# Substitutions in a minibinder against a NosL family protein

Our target was a NosL family protein from Campylobacterales.

Target sequence: MKKKLLKTLLISSILLTSSSFASDKLTINFTKETSGEIRKLKIYKNPAWASKINFSNKKEAFFSSPKSMFEFYFNKNKWKKFNVKTVDDMEDILVTDFKSHKIIDAKKAYFIYGSNKISPAGDDLVSFSSIEDAKNFKVSNNGRRIFRFSEVSNALIRLLNGRI

Starting minibinder: MVEVRFKRKFSEEDKELAEVAAKFFLEKNPDEDVKVIDVLFPEEGPEPEIPGVVFVFRINGDFYEIQVLKDKKEVVFAQEL

Modelled complex:
Amino acid sequence: MKKKLLKTLLISSILLTSSSFASDKLTINFTKETSGEIRKLKIYKNPAWASKINFSNKKEAFFSSPKSMFEFYFNKNKWKKFNVKTVDDMEDILVTDFKSHKIIDAKKAYFIYGSNKISPAGDDLVSFSSIEDAKNFKVSNNGRRIFRFSEVSNALIRLLNGRI
Amino acid sequence: MVEVRFKRKFSEEDKELAEVAAKFFLEKNPDEDVKVIDVLFPEEGPEPEIPGVVFVFRINGDFYEIQVLKDKKEVVFAQEL
Repeated sequence: MKKKLLKTLLISSILLTSSSFASDKLTINFTKETSGEIRKLKIYKNPAWASKINFSNKKEAFFSSPKSMFEFYFNKNKWKKFNVKTVDDMEDILVTDFKSHKIIDAKKAYFIYGSNKISPAGDDLVSFSSIEDAKNFKVSNNGRRIFRFSEVSNALIRLLNGRI
Repeated sequence: MVEVRFKRKFSEEDKELAEVAAKFFLEKNPDEDVKVIDVLFPEEGPEPEIPGVVFVFRINGDFYEIQVLKDKKEVVFAQEL
């Protein structure tokens, strides 16, 4: 493993070797015409909330917020359009760090539930790559809980939508 | 005595499983003053690969997710929401 860093790699504040370099540029690559799959909202209007799933068959789905992405994730009827049969077909699940606006792997993210931030979808989850940023945001914005990806359940999403 | 309230129609099997979940909560939280447990799930939840029932309880203004296996009638997962 090489610890030497190319200076151009540090534009994103990433420290390290080239062995990790290509992965530090996760992107959602939306345009002004891109609409979310669940709510049909234009993604570019609220880029800090943007989310995406890349499927193993090269299809992709965009979402206007983390809650919308999870609604898709938990609803197999929505998968048929993309020829998806299992969650293993979801190659990349991407969310936006709310502070830095960098794109992060949702499976490594921290999600703030119950904060005073309102997404294009209403009450929602706010995503962070860093537990420290998540904790600070939770305190500063009256957040209730921090969830990891595996802890976000369909029940939580229904609660966010008022469907309890 | 704790009152378990069903906020919609549940099958008798689901009511039995909800009572298992309620007992689990009370045993794990013996110091909490619980008078009412509102059972809110299942509304609709196509989680077809889960071998049990997932309940959402409202207890003293807080929400809890508790999963009970049908065959063993045991709680296998619980978290505060």

Every structure and binding outcome here was predicted by computation, and none was measured experimentally.

## Trial 1

We began with glutamate in place of the binder's Phe41 and valine in place of Glu44. The variant scored about level with the starting design, which remained the running best. Position 41 traded packing against target Arg158 for a salt bridge to it, perhaps an even exchange, while position 44 lost a marginal contact with that arginine.

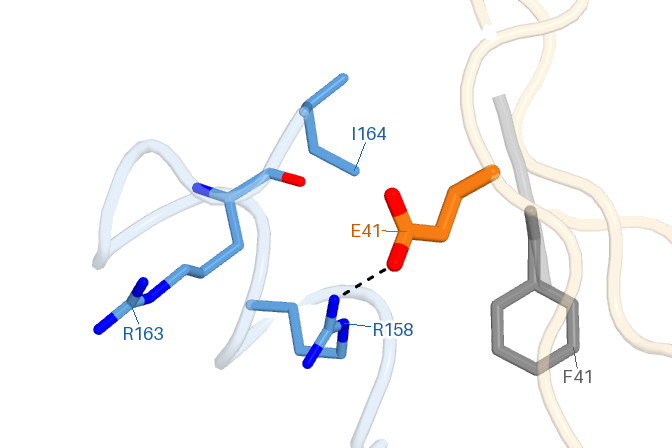
Glutamate (orange) in place of Phe41 (gray), with target Arg158, Arg163 and Ile164 (blue). Here and below, any dashes link polar atoms that lie close in one sampled model; some don't hold up in repeat predictions, and the text doesn't count them.

## Trial 2

Next came histidine in place of Glu43 and arginine in place of Glu44. The modelled interaction got weaker, and both were dropped. The glutamates had only grazed target Arg158. Removing negative charge near an arginine may have hurt, but the variant could not be placed reliably.

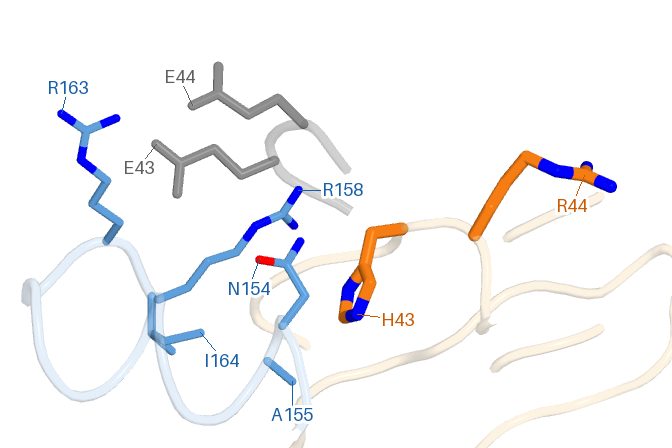
Histidine and arginine in place of Glu43 and Glu44, overlaid on the earlier pose near target Asn154, Ala155 and Arg158.

## Trial 3

What about phenylalanine in place of Glu43 and aspartate in place of Pro46? The calculation was indifferent, so neither was kept. In a shifted pose, the new ring lay against target Asn154, Ala155 and Arg158, Asp46 brushed the target, and binder Phe41 reached target Arg163. Notice that added contacts brought no predicted gain.

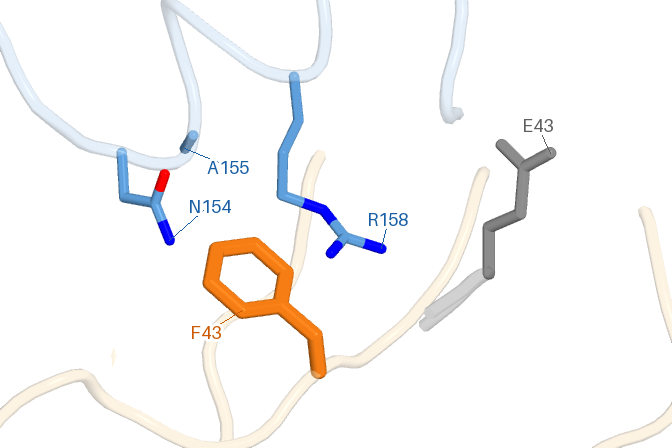
Phenylalanine in place of Glu43 near target Asn154, Ala155 and Arg158, with the old binder overlaid on the new pose.

## Trial 4

With valine in place of Pro48 and tyrosine in place of Asp62, the design scored about the same, and the running best stood. Pro48 had skimmed target Lys76, and Asp62 had formed a salt bridge with target Arg144. Tyrosine lacks that charge, but the uncertain new pose left the tie unexplained.

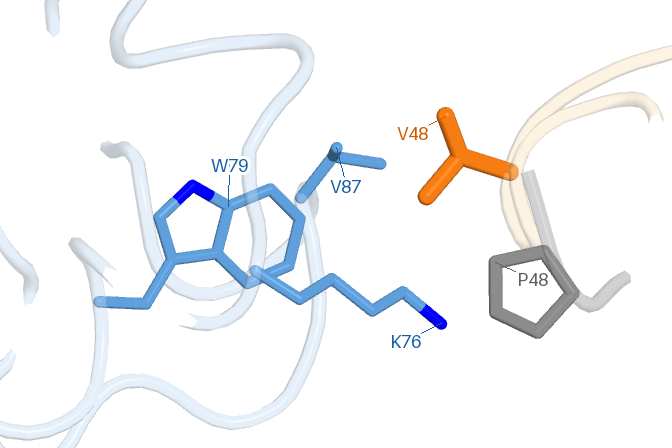
Valine in place of Pro48, overlaid on the earlier pose near target Lys76, Trp79 and Val87.

## Trial 5

Leucine in place of Glu43 came with glutamine in place of Glu80. The modelled interaction was essentially unchanged, and neither stayed. Leucine rested against target Ala155 and Arg158. Position 80 lost its packing against target Arg145 but kept its backbone hydrogen bond there, which needs no particular side chain.

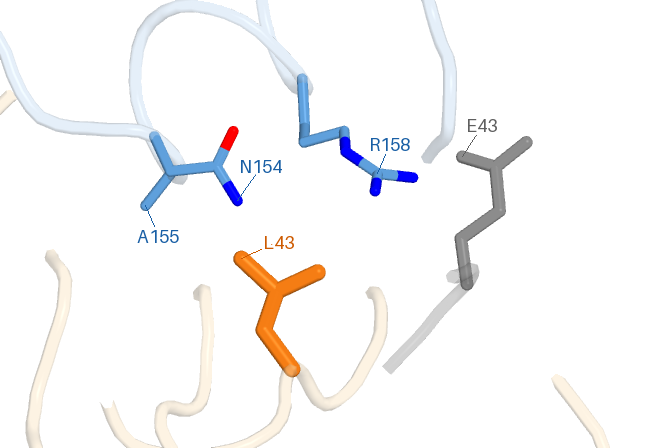
Leucine in place of Glu43 near target Asn154, Ala155 and Arg158, with the old binder overlaid on the new pose.

## Trial 6

Then came aspartate in place of Pro46 and histidine in place of Phe63. This design scored above the start and became the running best. The pose shifted, and loop position 46, previously unengaged, formed a salt bridge with target Arg158. His63 retained the contact with target Leu159 but left Ile164, which binder Arg8 now met. The new charge pair plausibly helped, though neither substitution was tested alone.

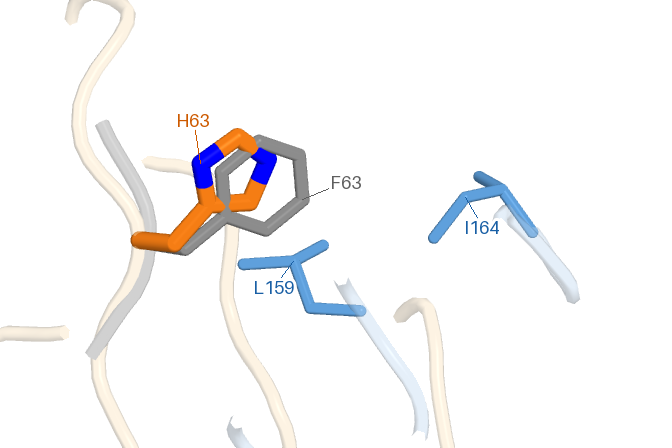
Histidine in place of Phe63, with target Leu159 and Ile164.

## Trial 7

Here we had glutamine in place of Phe41 and tyrosine in place of Val56. The calculation strongly disfavored the pair, and it was discarded. Phe41 had covered target Arg158, Arg163 and Ile164, while Val56 just reached target Ala155. Lost aromatic packing or crowding by tyrosine could have been responsible, but no dependable pose emerged.

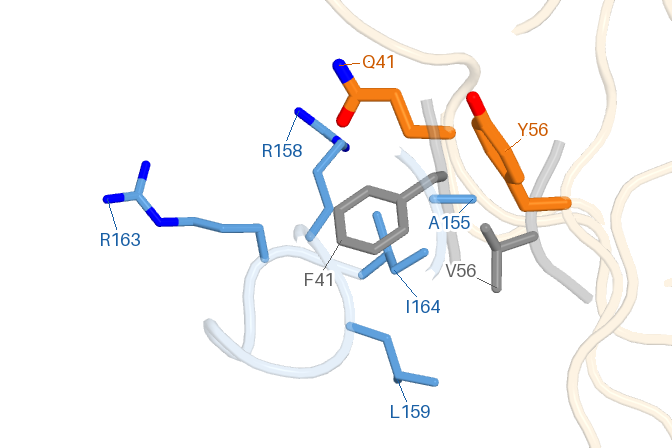
Glutamine and tyrosine in place of Phe41 and Val56, with target Ala155, Arg158, Arg163 and Ile164.

## Trial 8

Glutamate in place of Phe41 returned, now with isoleucine in place of His63. This was expected to be a weaker binder and was set aside. Glu41 paired with target Arg158 and still touched Ile164, and Ile63 stayed against target Leu159. However, the pose moved, separating binder Arg8 from Ile164 and breaking binder Asp46's salt bridge. Perhaps Glu41 merely displaced Asp46 from their shared partner.

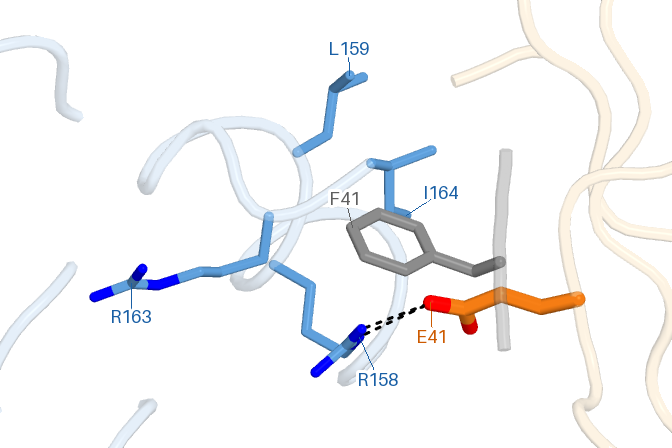
Glutamate in place of Phe41, with target Arg158, Leu159, Arg163 and Ile164.

## Trial 9

With aspartate in place of Glu43 and threonine in place of Gln79, the design scored far below the running best. Glu43 had lacked a steady contact, but Gln79, on the fifth strand, had hydrogen-bonded to the backbone of target Glu151. Threonine may have been too short to reach, although the pose was too uncertain to tell.

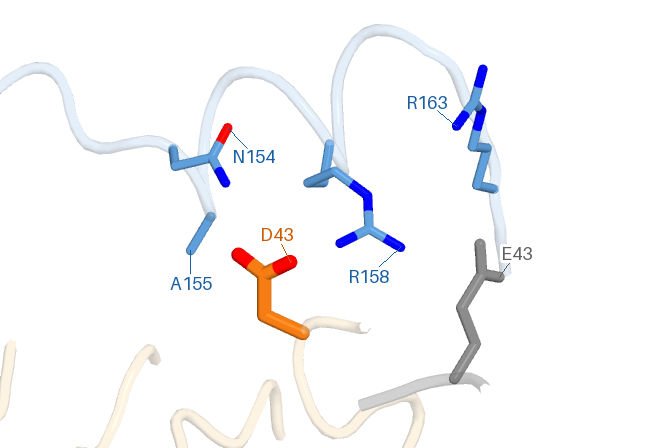
Aspartate in place of Glu43, overlaid on the earlier pose near target Asn154, Ala155 and Arg158.

## Trial 10

What about glycine in place of Pro42 and phenylalanine in place of Glu43? The modelled interaction got much stronger, giving us a new running best. Neither old residue had steadily touched the target. Now the pose shifted, Phe43 settled against target Asn154, Ala155 and Arg158, and binder Phe41 gained target Leu159, although Asp46 lost its salt bridge.

Recall that the same ring brought no gain in trial 3, when Pro42 and Phe63 were still present. Gly42 made no steady contact, but it may have freed the second strand to seat both rings.

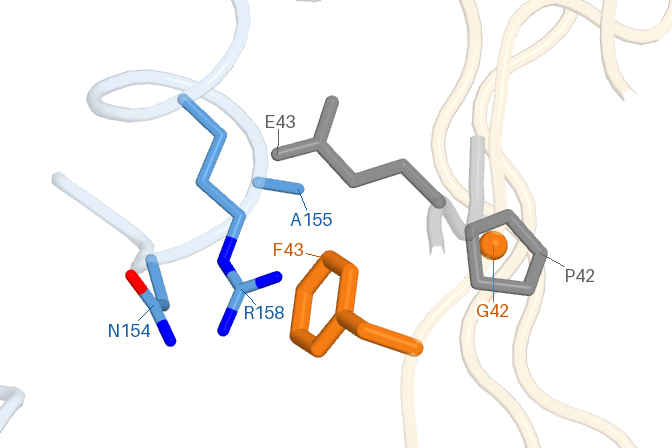
Glycine and phenylalanine in place of Pro42 and Glu43 near target Asn154, Ala155 and Arg158, with the old binder overlaid on the new pose.

## Trial 11

Isoleucine in place of Phe43 came with serine in place of Asp46. The calculation disfavored them, and neither was kept. Isoleucine met the same target residues in a shifted pose, while serine lost aspartate's faint contacts with target Phe74, Lys76 and Asn154. A flat ring may have suited the target helix better than a branched chain, though serine could have contributed.

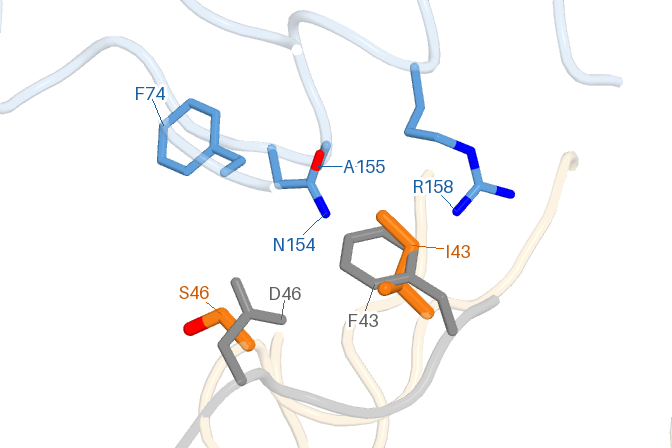
Isoleucine and serine in place of Phe43 and Asp46, with target Phe74, Asn154, Ala155 and Arg158.

## Trial 12

Next we had glutamate in place of Ile50, in a loop, and phenylalanine in place of Ile66, on the fourth strand. This was expected to be a stronger binder and became the running best. Neither position steadily touched the target before or after, so the contacts did not explain the gain.

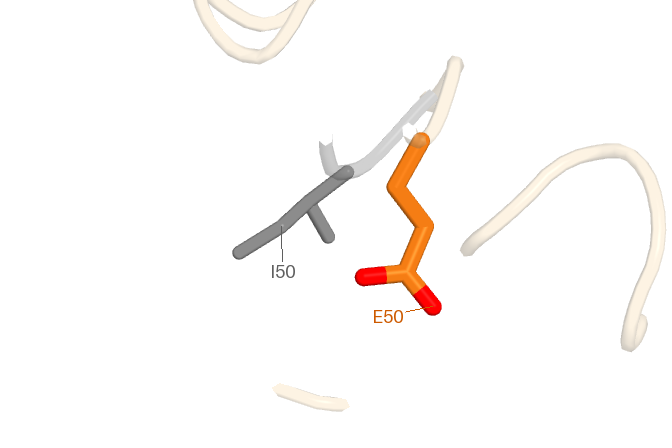
Glutamate in place of Ile50, with no target residue near enough to draw.

## Trial 13

With histidine in place of Phe43 and tyrosine in place of Leu81, the modelled interaction got much weaker, and the running best stood. Leu81 had nestled against target Ala155, Leu156 and Leu159, and Phe43 had covered the same helix. Tyrosine may have been too bulky or histidine too polar, but we had no trustworthy pose to check.

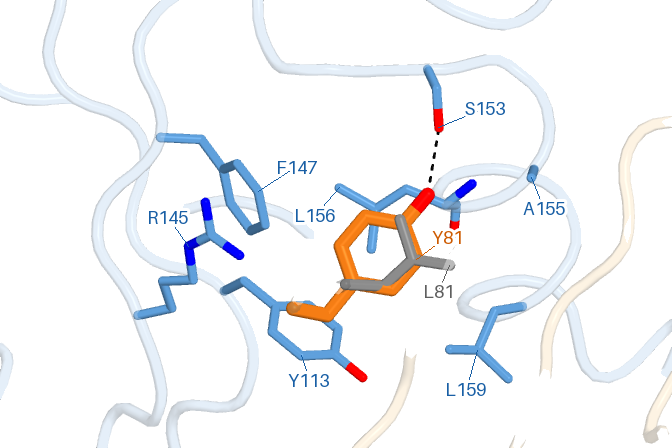
Tyrosine in place of Leu81, with target residues including Arg145, Ala155, Leu156 and Leu159.

## Trial 14

Two side chains were then shortened, with valine in place of Leu40 and aspartate in place of Glu65. The variant scored far below the running best. Position 40 exchanged a glancing contact with target Leu159 for packing against Ile164. Asp65 preserved both the hydrogen bond to target Ser153 and the contact with Ala155, so the contacts left this large loss unexplained.

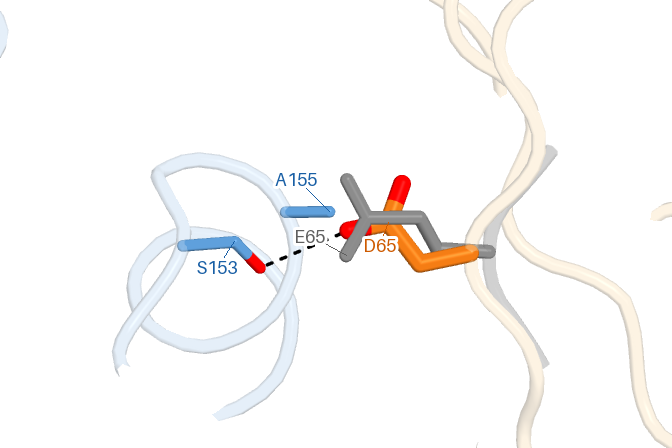
Aspartate in place of Glu65, with target Ser153 and Ala155.

## Trial 15

How about leucine in place of Glu65 and tyrosine in place of Glu80? The pair was heavily disfavored by the calculation and dropped. Leucine still touched target Ala155 but could not hydrogen-bond to Ser153. Tyr80 kept the backbone bond to target Arg145 and added packing. Despite other new contacts, the shifted pose took binder Phe41 off target Arg158, and Phe43 off target Asn154 and Ala155. Glu65 may have helped hold the binder in register.

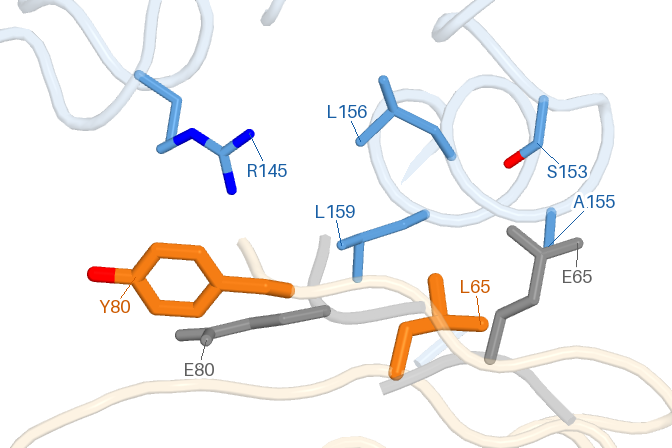
Leucine and tyrosine in place of Glu65 and Glu80, with target residues including Arg145, Ser153 and Ala155.

## Trial 16

Glutamate in place of Gly61 came with serine in place of Glu65. This was expected to be a much weaker binder and was not kept. Position 61 retained its backbone hydrogen bond to target Arg144, but serine lost the bond to target Ser153 and scarcely reached Ala155. Every replacement of Glu65 accompanied a large loss, suggesting that both length and chemistry mattered, though each came with another substitution.

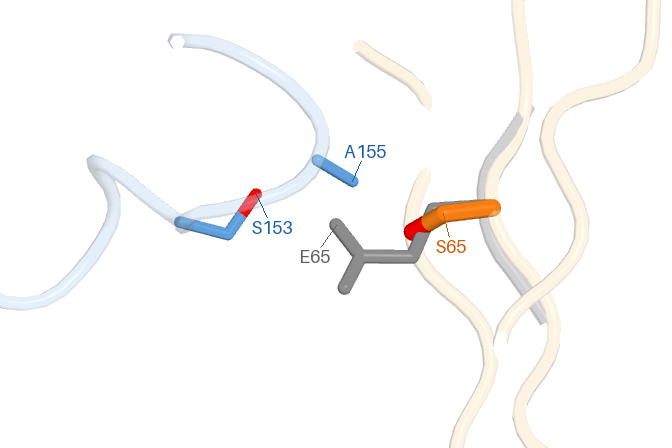
Serine in place of Glu65, with target Ser153 and Ala155.

## What the predictions favored

The overall best came from trial 12 and scored far above the start, carrying Gly42, Phe43, Asp46, Glu50, His63 and Phe66.

Final sequence: MVEVRFKRKFSEEDKELAEVAAKFFLEKNPDEDVKVIDVLFGFEGDEPEEPGVVFVFRINGDHYEFQVLKDKKEVVFAQEL

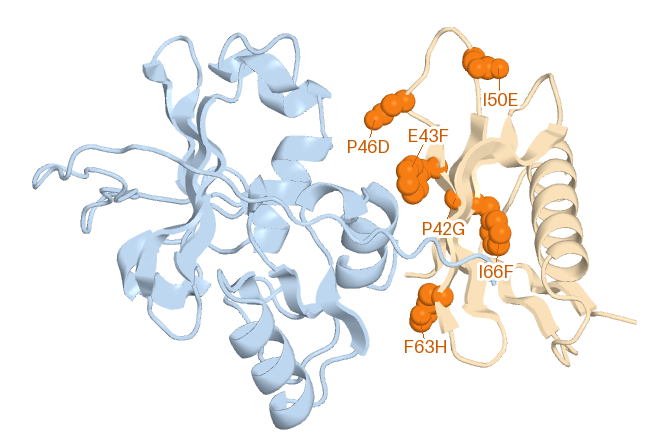
The final complex, with the target pale blue, the binder pale orange and side chains that differ from the start as orange spheres.

So what did this target want? The predictions favored nonpolar cover for its helix from Asn154 to Leu159. The binder supplied phenylalanines at 41 and 43, with glycine between them, a compact valine at 56 and leucine at 81, while His63 rested against target Leu159.

Around that patch, they favored polar side chains with reach: glutamate at 65 for target Ser153, glutamine at 79 for the backbone of target Glu151, and arginine at 8 for the backbone of target Ile164. Binder Asp62 paired with target Arg144 but appeared replaceable, while positions 61, 80 and 81 made backbone hydrogen bonds to target Arg144 or Arg145.

Since substitutions came in pairs, the cautions remained inferences. The predictions argued against replacing Glu65, shortening Gln79, putting tyrosine at 56 or 81, or giving up the rings at 41 and 43 once they were seated against the helix.